Engineer: The target is a bacterial arsenite methyltransferase, or possibly one domain of it.

Its sequence is: MEQPGGHQVITDILPTGGENPSSGTPISSTEVARIRSAIKEKYKNVSRTAAGFFKYPVGREGAKNLGYRDAIVDCAPDYLVESFCGVGNPFLPGPIKCGSTVLDIGCGAGFDMYVAASFTTMSGTVEGVDLTGEMVAKARKNLQNLGLDNCRVHLVDTEVLPFDDERFDTVISNGAINLSPYKDKLFDEIFRVLKNGGRLQFADIILDKDLPPEVKKSSQAWSE

The starting design is a 63-residue minibinder: MKKEYIKKEMALEKKNGKLILDLFSNESKEEVVKILEKLGVEKEEAKELYEEYKKLKSVEGVE

In silico complex, binder last:
């Protein structure tokens, strides 16, 4: 029997049925503020350590379980990886080119920015955004300690991205898109900041009770 | 009741003025549409995204 409550972070933040109008009725500004505040409070604590806040493996163990290269994970210092709470591996869908420009939405403490920078090299650029001031501060410190001068982190308060049109070759995100109360606006902004031919590569968690049985069979290898 | 969460890695490419699906495994139309709806994509739009993806895969002979 699987241990209960392993995915409670997502359900604790998102509105429940009956209280959140569907796509036909706008979510209220008061409910949006509550959602953002809950995200900020939860990830303020996670910025110190991810341990104890998630029912899935986090930190170094989590990164190895998600298929990041052992060499990259092993070279990551503890201070960088201790707040990693990603739900997947946004680098699996496709390569990051040397010299390219990458945006990480919901960058947390900077682990995926570090991984992206290993692929772009210092000839590329990695930008990150996060809603949580404590995560932004930690990511800036972590990336500075690593000497990654081509990485910048931005505190954002909405789905509006502080970048020009058609700036990025690749946008990545690890578990953050599902948390947005304005997903349509977020996808509009992702589209805006991507170059033509650019890619969004992301990982997120879907509650399986919302999936048809065929999807459950195709994805169940990792849940065993 | 036991809850199971399924992670999915997905990609979309900016092409011809829109984001289109890229790099799916062997998920069915119903699977993909449901995943996209959970991520806030309207059901009819999700269906269109899936159909465009299938057309592109068949033309390119990839996968």
């Amino acid at each position: 029997m699987e241990q209960p409550g392993g995915h409670q972070v997502i359900t604790d933040i998102l509105p429940t049925g009956g209280e959140n109008p569907s796509s036909g009725t706008p979510i209220s500004s008061t409910e949006v503020a509550r959602i953002r505040s809950a995200i900020k409070e939860k990830y303020k604590n996670v910025s110190r350590t991810a341990a104890g806040f998630f029912k899935y493996p986090v930190g170094r163990e989590g990164a190895k379980n998600l298929g990041y290269r052992d060499a990259i994970v092993d070279c990551a210092p503890d201070y960088l990886v201790e707040s990693f709470c990603g739900v997947g591996n946004p680098f699996l869908p496709g390569p990051i080119k040397c010299g390219s420009t990458v945006l990480d939405i919901g960058c947390g403490a900077g682990f995926d920015m570090y991984v992206a920078a290993s692929f772009t090299t210092m000839s590329g650029t990695v930008e990150g955004v996060d809603l949580t001031g404590e995560m932004v501060a930690k990511a800036r410190k972590n990336l500075q300690n690593l000497g990654l001068d081509n990485c910048r982190v931005h505190l954002v308060d909405t789905e509006v991205l502080p970048f020009d049109d058609e700036r990025f070759d690749t946008v990545i995100s690890n578990g953050a898109i599902n948390l947005s109360p304005y997903k349509d606006k977020l996808f509009d902004e992702i589209f805006r900041v991507l170059k033509n031919g650019g890619r969004l590569q992301f990982a997120d968690i879907i509650l399986d009770k919302d999936l048809p049985p065929e999807v459950k069979k195709s994805s169940q290898a990792w849940s065993e | 009741m036991k809850k199971e969460y399924i992670k999915k890695e997905m990609a979309l490419e900016k092409k011809n003025g829109k984001l289109i699906l890229d790099l799916f495994s062997n998920e069915s139309k119903e699977e993909v549409v449901k995943i996209l709806e959970k991520l806030g994509v309207e059901k009819e739009e999700a269906k269109e995204l899936y159909e465009e993806y299938k057309k592109l895969k068949s033309v390119e002979g990839v996968e």

Where does it sit?

Analyst: Its first strand pairs with the target strand running through Leu200, Phe202, Asp204 and Ile206, and its first helix lies alongside. Every structure and binding outcome here is computed rather than measured. Each step is compared with the best design so far, the parent sequence.

Engineer: Should I expect K14Q with G40Q to boost binding?

Analyst: No, expect a decline. Binder Lys14 hydrogen-bonds to the backbone of target Phe191 and Leu194, while binder Gly40 only grazes target Lys183 and Asp184. The variant has no reliable placement. A shorter, neutral glutamine may serve those backbone groups poorly, but either substitution could be responsible.

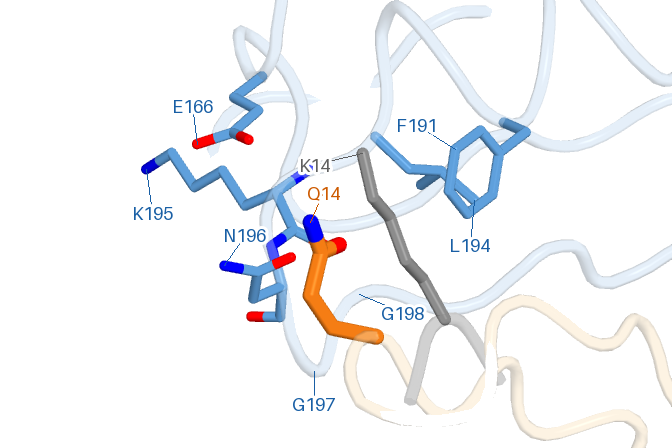
K14Q laid onto the parent pose near target Phe191 and Leu194, with the old side chain gray, the new one orange and target residues blue. Dashes in these pictures mark polar contacts in a single prediction; some don't hold up in repeat predictions, and the text doesn't count them.

Engineer: What does E9L do to the binder's affinity for the target?

Analyst: Lowers it, by prediction. Binder Glu9 hydrogen-bonds to the backbone of target Asn89 and rests against Leu92, Pro93 and Ala203. Leucine might suit those nonpolar neighbours, but its side chain cannot make that bond, which may be why no convincing complex emerges.

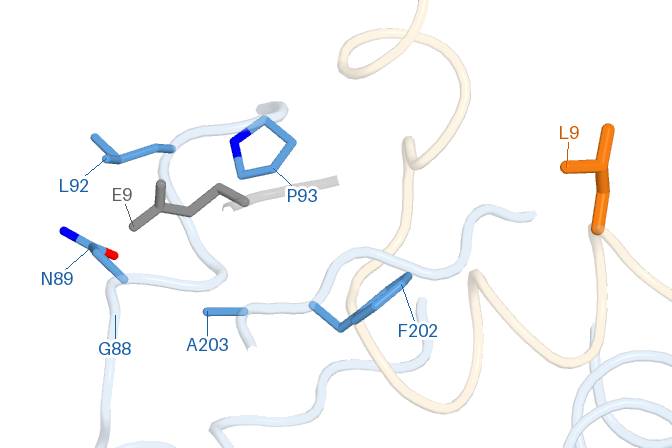
E9L laid onto the parent pose beside target Asn89, Leu92 and Pro93.

Engineer: What is your best estimate of whether M10L with L39Y strengthens, weakens or preserves binding?

Analyst: Weakens, by this estimate. Binder Met10 and Leu39 both lean on target Phe202, and Leu39 also meets target Asp204. A branched leucine or bulky tyrosine might fit badly there, but the variant's position is too uncertain to tell.

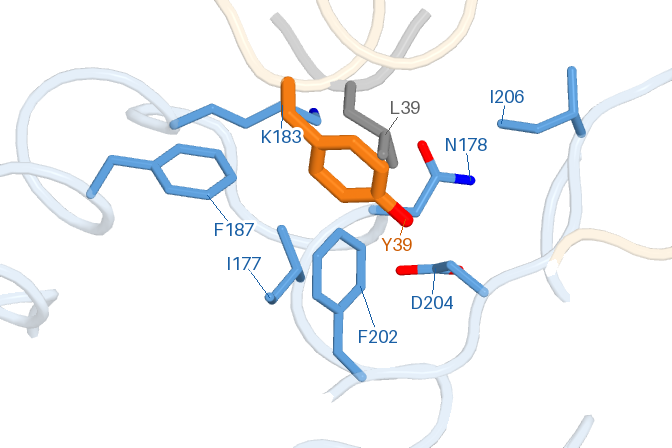
L39Y laid onto the parent pose near target Phe187, Phe202 and Asp204.

Engineer: Does the variant with E31K and I35W weaken or strengthen the association?

Analyst: It is predicted to weaken it. In the binder's first helix, Glu31 touches target Val215 and hydrogen-bonds to Ser218, while binder Ile35 sits against target Ile206. No dependable pose remains. The charge reversal, the large tryptophan ring or both could disrupt this face.

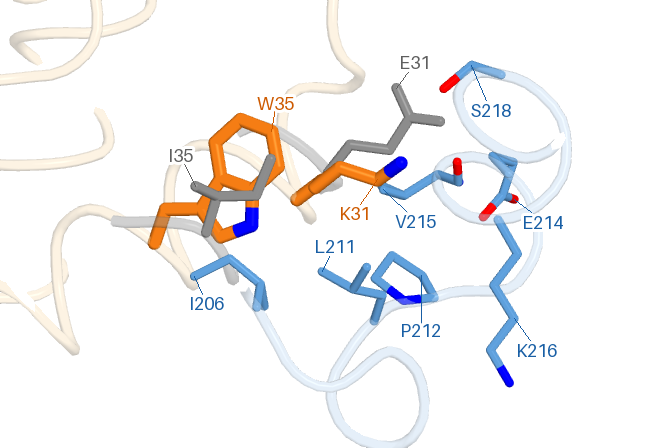
E31K and I35W laid onto the parent pose near target Ile206, Val215 and Ser218.

Engineer: After I6T, how well does this binder bind?

Analyst: Less well than before, the prediction suggests. Binder Ile6 pairs its backbone with target Ile206 and touches Ser219. The variant cannot be placed confidently. Threonine also suits strands but is smaller and more polar, so nonpolar contact may matter here.

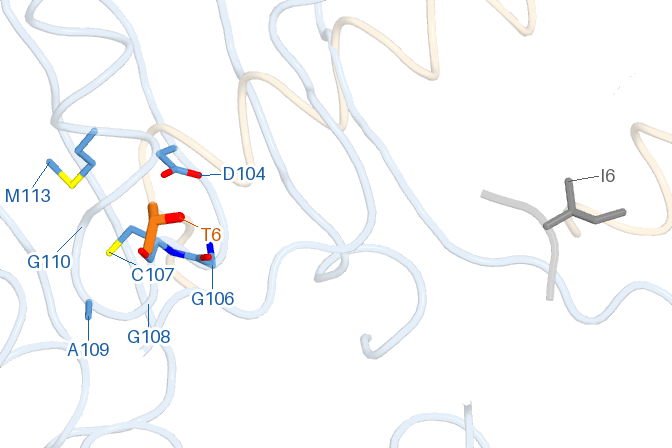
I6T laid onto the parent pose, with target Asp104, Cys107 and Met113 drawn.

Engineer: Should I expect E4R with E45K to boost binding?

Analyst: Yes, a boost is predicted, and both enter the parent sequence. Binder Arg4 keeps the backbone bond to target Asp208 and now also rests against that residue and Ala221. Binder Lys45 reaches target Ile13, where the glutamate had no lasting contact. Elsewhere, binder Tyr5 gains a backbone bond with target Trp222, and binder Glu30 meets target Pro212. Replacing a negative charge with a positive one beside an aspartate plausibly helps, though neither substitution is tested alone.

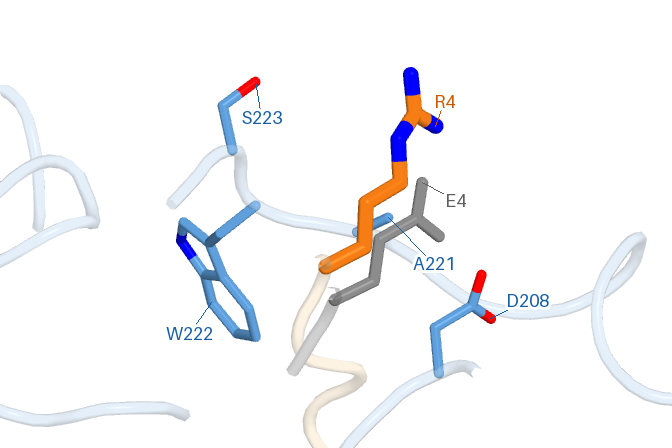
E4R beside target Asp208, Ala221 and Trp222.

Engineer: What does I6K do to affinity?

Analyst: It lowers the predicted affinity. Binder Ile6 now lies against target Asp208, Leu211 and Ser219, and lysine leaves no trustworthy pose. Despite the nearby aspartate, this result and the threonine one both suggest a preference for a hydrophobic side chain.

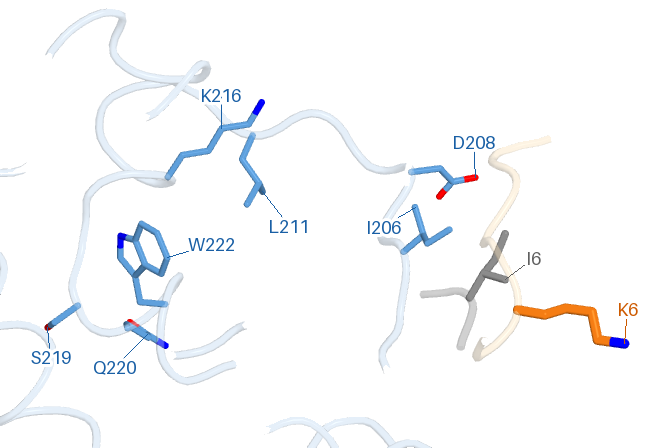
I6K among target Ile206, Asp208, Leu211 and Ser219.

Engineer: Would you estimate that K3M, K14Y and L39W together strengthen, weaken or preserve binding?

Analyst: Weaken it, by this estimate. Binder Lys3 contacts target Leu207 and Glu224, binder Lys14 bonds to the target backbone, and binder Leu39 touches target Phe202. The variant's placement is unresolved. Either new aromatic ring could crowd its site, but the effects cannot be separated.

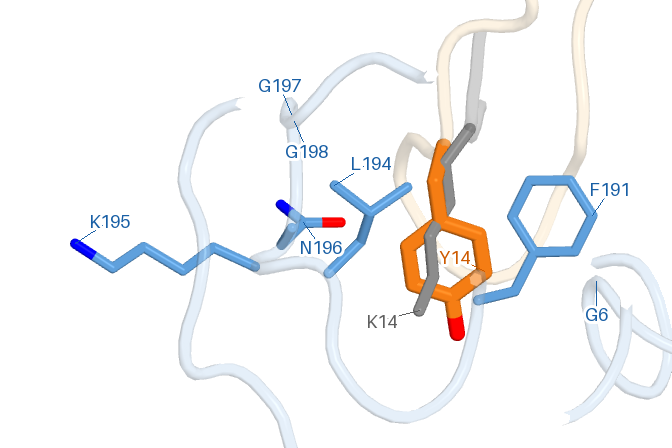
K14Y near target Phe191, Leu194 and Gly197.

Engineer: Does the K7V variant weaken or strengthen the association?

Analyst: Weakens it, as modelled. Binder Lys7 stretches across target Leu66, Val87, Gly88, Gln220 and Trp222. Valine only brushes Val87, Gly88, Asp204 and Ile205. Lysine's long chain apparently supplies reach, and a new contact between binder Lys8 and target Ile206 does not make up for it.

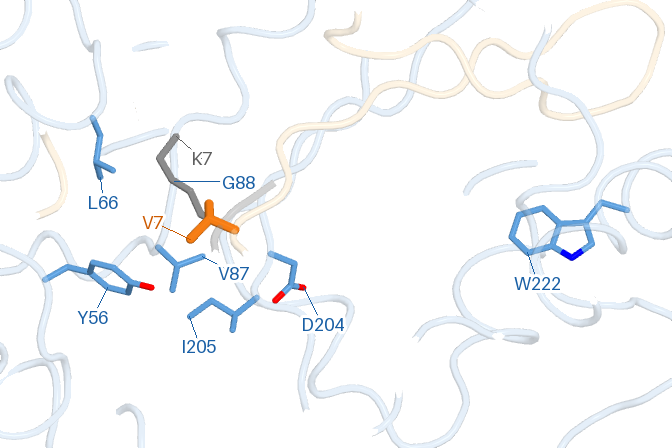
K7V near target Leu66, Val87, Gly88 and Trp222.

Engineer: After K3A, K14Y and E30D, how well does it bind?

Analyst: Less well than before, by prediction. Binder Ala3 loses target Leu207 and Glu224, and binder Asp30 loses target Pro212. Binder Tyr14 gives up the lysine's hydrogen bonds and touches target His7 instead. The whole binder shifts, so no loss can be pinned on one substitution.

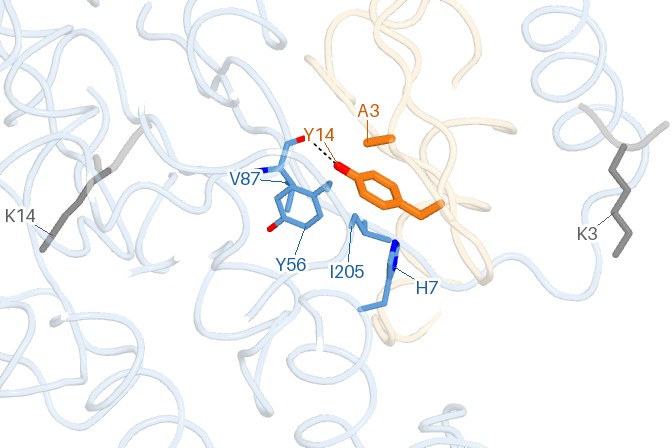
K14Y and K3A, with the old binder laid onto the new pose and target His7, Tyr56, Val87 and Ile205 drawn.

Engineer: Should I expect L39V to boost binding?

Analyst: Yes, a large boost is predicted, and it joins the parent sequence. Binder Leu39 rests only on target Phe202, whereas valine meets Ile177, Phe187 and Phe202. Binder Ile35 also gains target Asp204, although binder Glu31 loses target Val215. The smaller side chain touches more, probably because it lets the helix settle into this hydrophobic patch.

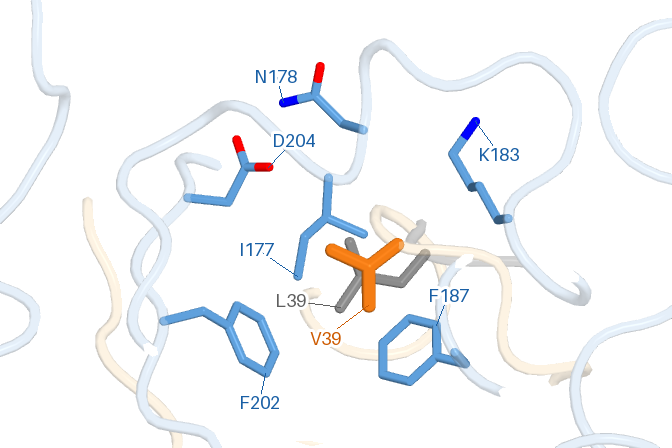
L39V beside target Ile177, Phe187 and Phe202.

Engineer: What does R4K do to affinity?

Analyst: Lowers it, in the prediction. In the current parent sequence, binder Arg4 forms a salt bridge with target Asp208. Lysine keeps the backbone bond and the packing but lacks that bridge, and binder Lys38 loses its own bridge to target Asp204. Arginine's longer reach and broader charged group may matter beyond charge alone.

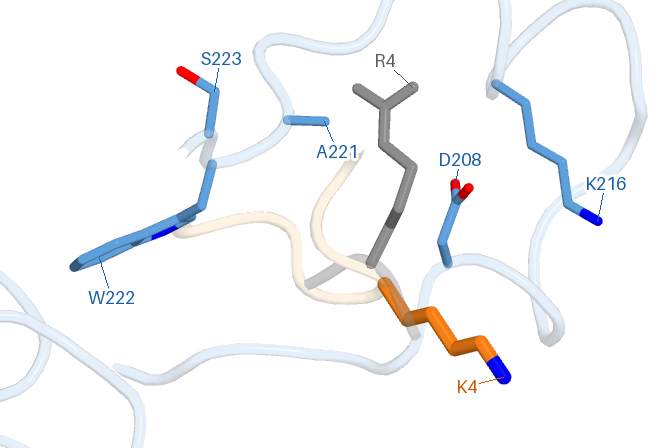
R4K near target Asp208 and Ala221.

Engineer: What is your best estimate for E9D, L19A and F24Y together: stronger, weaker or unchanged binding?

Analyst: Much weaker, by this estimate. Binder Glu9 bonds to target Asn89, binder Leu19 touches target Phe191, and binder Phe24 lies on target Leu92 and Pro93. No credible pose survives. Aspartate may fall short of its partner, alanine removes nonpolar surface, and tyrosine adds a hydroxyl by a nonpolar patch. Any of these could contribute.

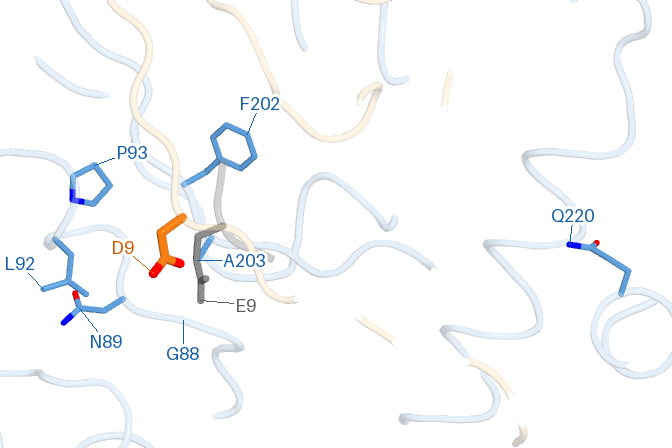
E9D near target Asn89, Leu92 and Pro93.

Engineer: Does the K8L variant weaken or strengthen the association?

Analyst: It greatly weakens the modelled association. Binder Lys8 pairs its backbone with target Asp204, which leucine could also do, yet the variant has no reliable placement. The contacts don't explain this, although losing a positive charge near that aspartate is one possibility.

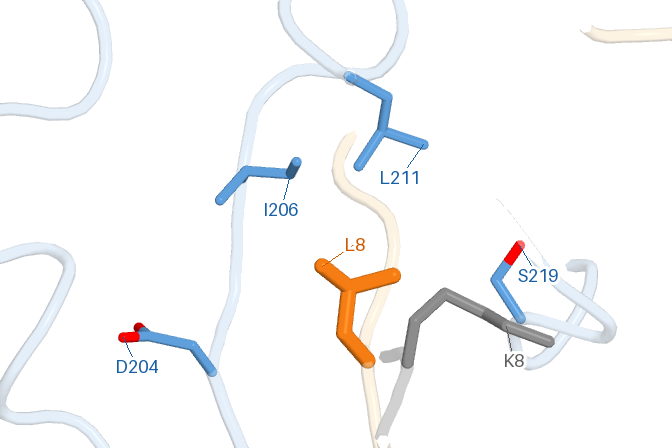
K8L beside target Asp204 and Ile206.

Engineer: After M10F, K34I and E42L, how well does it bind?

Analyst: Far less well, according to the prediction. Binder Phe10 keeps methionine's contacts with target Phe202. Binder Ile34 loses target Ile206 and only skims Leu211, while binder Leu42 picks up target Pro21. The pose moves, and binder Ile35 loses its contact with target Asp204, as binder Lys38 does its salt bridge. Which substitution drives the movement is unclear.

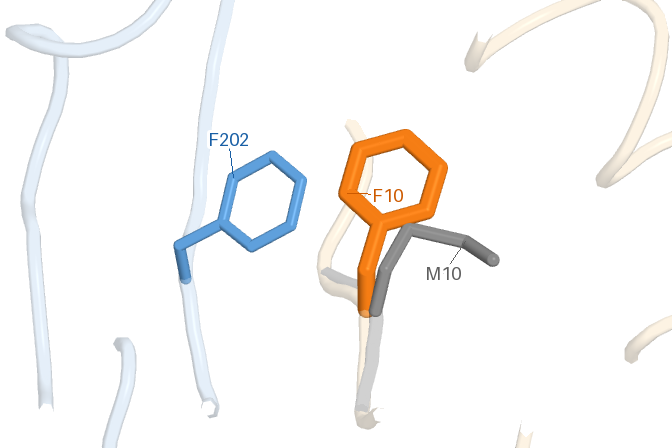
M10F beside target Phe202.

Engineer: Should I expect K18R, L19V and K34Q to boost binding?

Analyst: Yes, a boost is predicted, and all three are kept. Binder Val19 touches target Phe187 as well as the Phe191 that leucine met, and binder Leu12 gains both rings. Binder Gln34 stays on target Ile206 and adds a hydrogen bond to the backbone of Leu207. Binder Arg18 has no stable contact, where lysine grazed target Phe191. Better packing and the new bond may outweigh the lost salt bridge from binder Lys38 to target Asp204, but the credit belongs to the set.

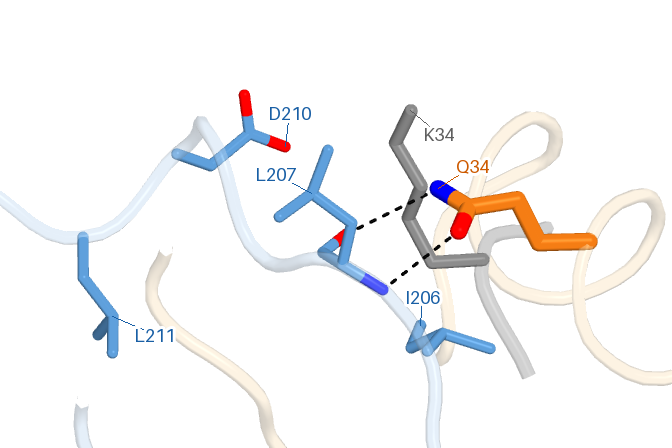
K34Q near target Ile206 and Leu207.

Engineer: Which design comes out best overall?

Analyst: The one carrying E4R, K18R, L19V, K34Q, L39V and E45K. It is predicted to bind far better than the starting design, with a confidently modelled interface.

Its sequence is: MKKRYIKKEMALEKKNGRVILDLFSNESKEEVVQILEKVGVEKEKAKELYEEYKKLKSVEGVE

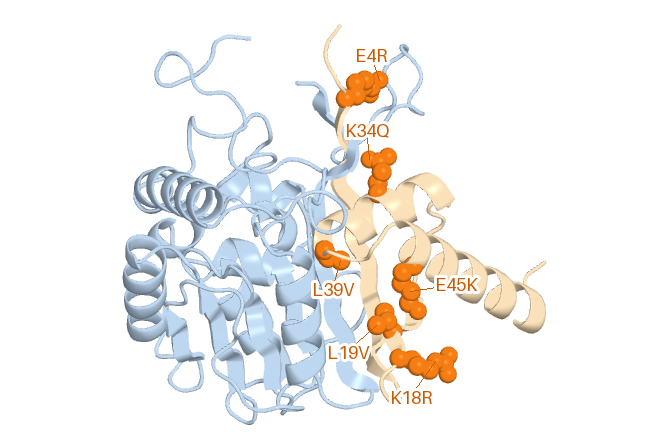
The whole final complex, with the target pale blue, the binder pale orange and side chains that differ from the start as orange spheres.

Engineer: So what does this target want from a binder?

Analyst: The predictions favor a strand whose backbone pairs with the target through binder positions 4, 6, 8, 10, 12 and 14. Its side chains matter too. Single substitutions support arginine at 4, hydrophobic isoleucine at 6, long lysines at 7 and 8, and glutamate at 9 to reach the backbone of target Asn89. Lysine at 14 also looks worth keeping, although it is only ever replaced alongside other residues.

Beside that strand, they favor compact nonpolar side chains against target Ile177, Phe187, Phe191 and Phe202. Valine at binder position 39 has the clearest support, while valine at 19 and a hydrogen-bonding glutamine at 34 belong to a favorable combination.

They argue against polar residues at binder position 6, a short side chain at 7, and leucine at 8 or 9. Less certainly, they also disfavor bulky aromatic rings at 14, 35 and 39.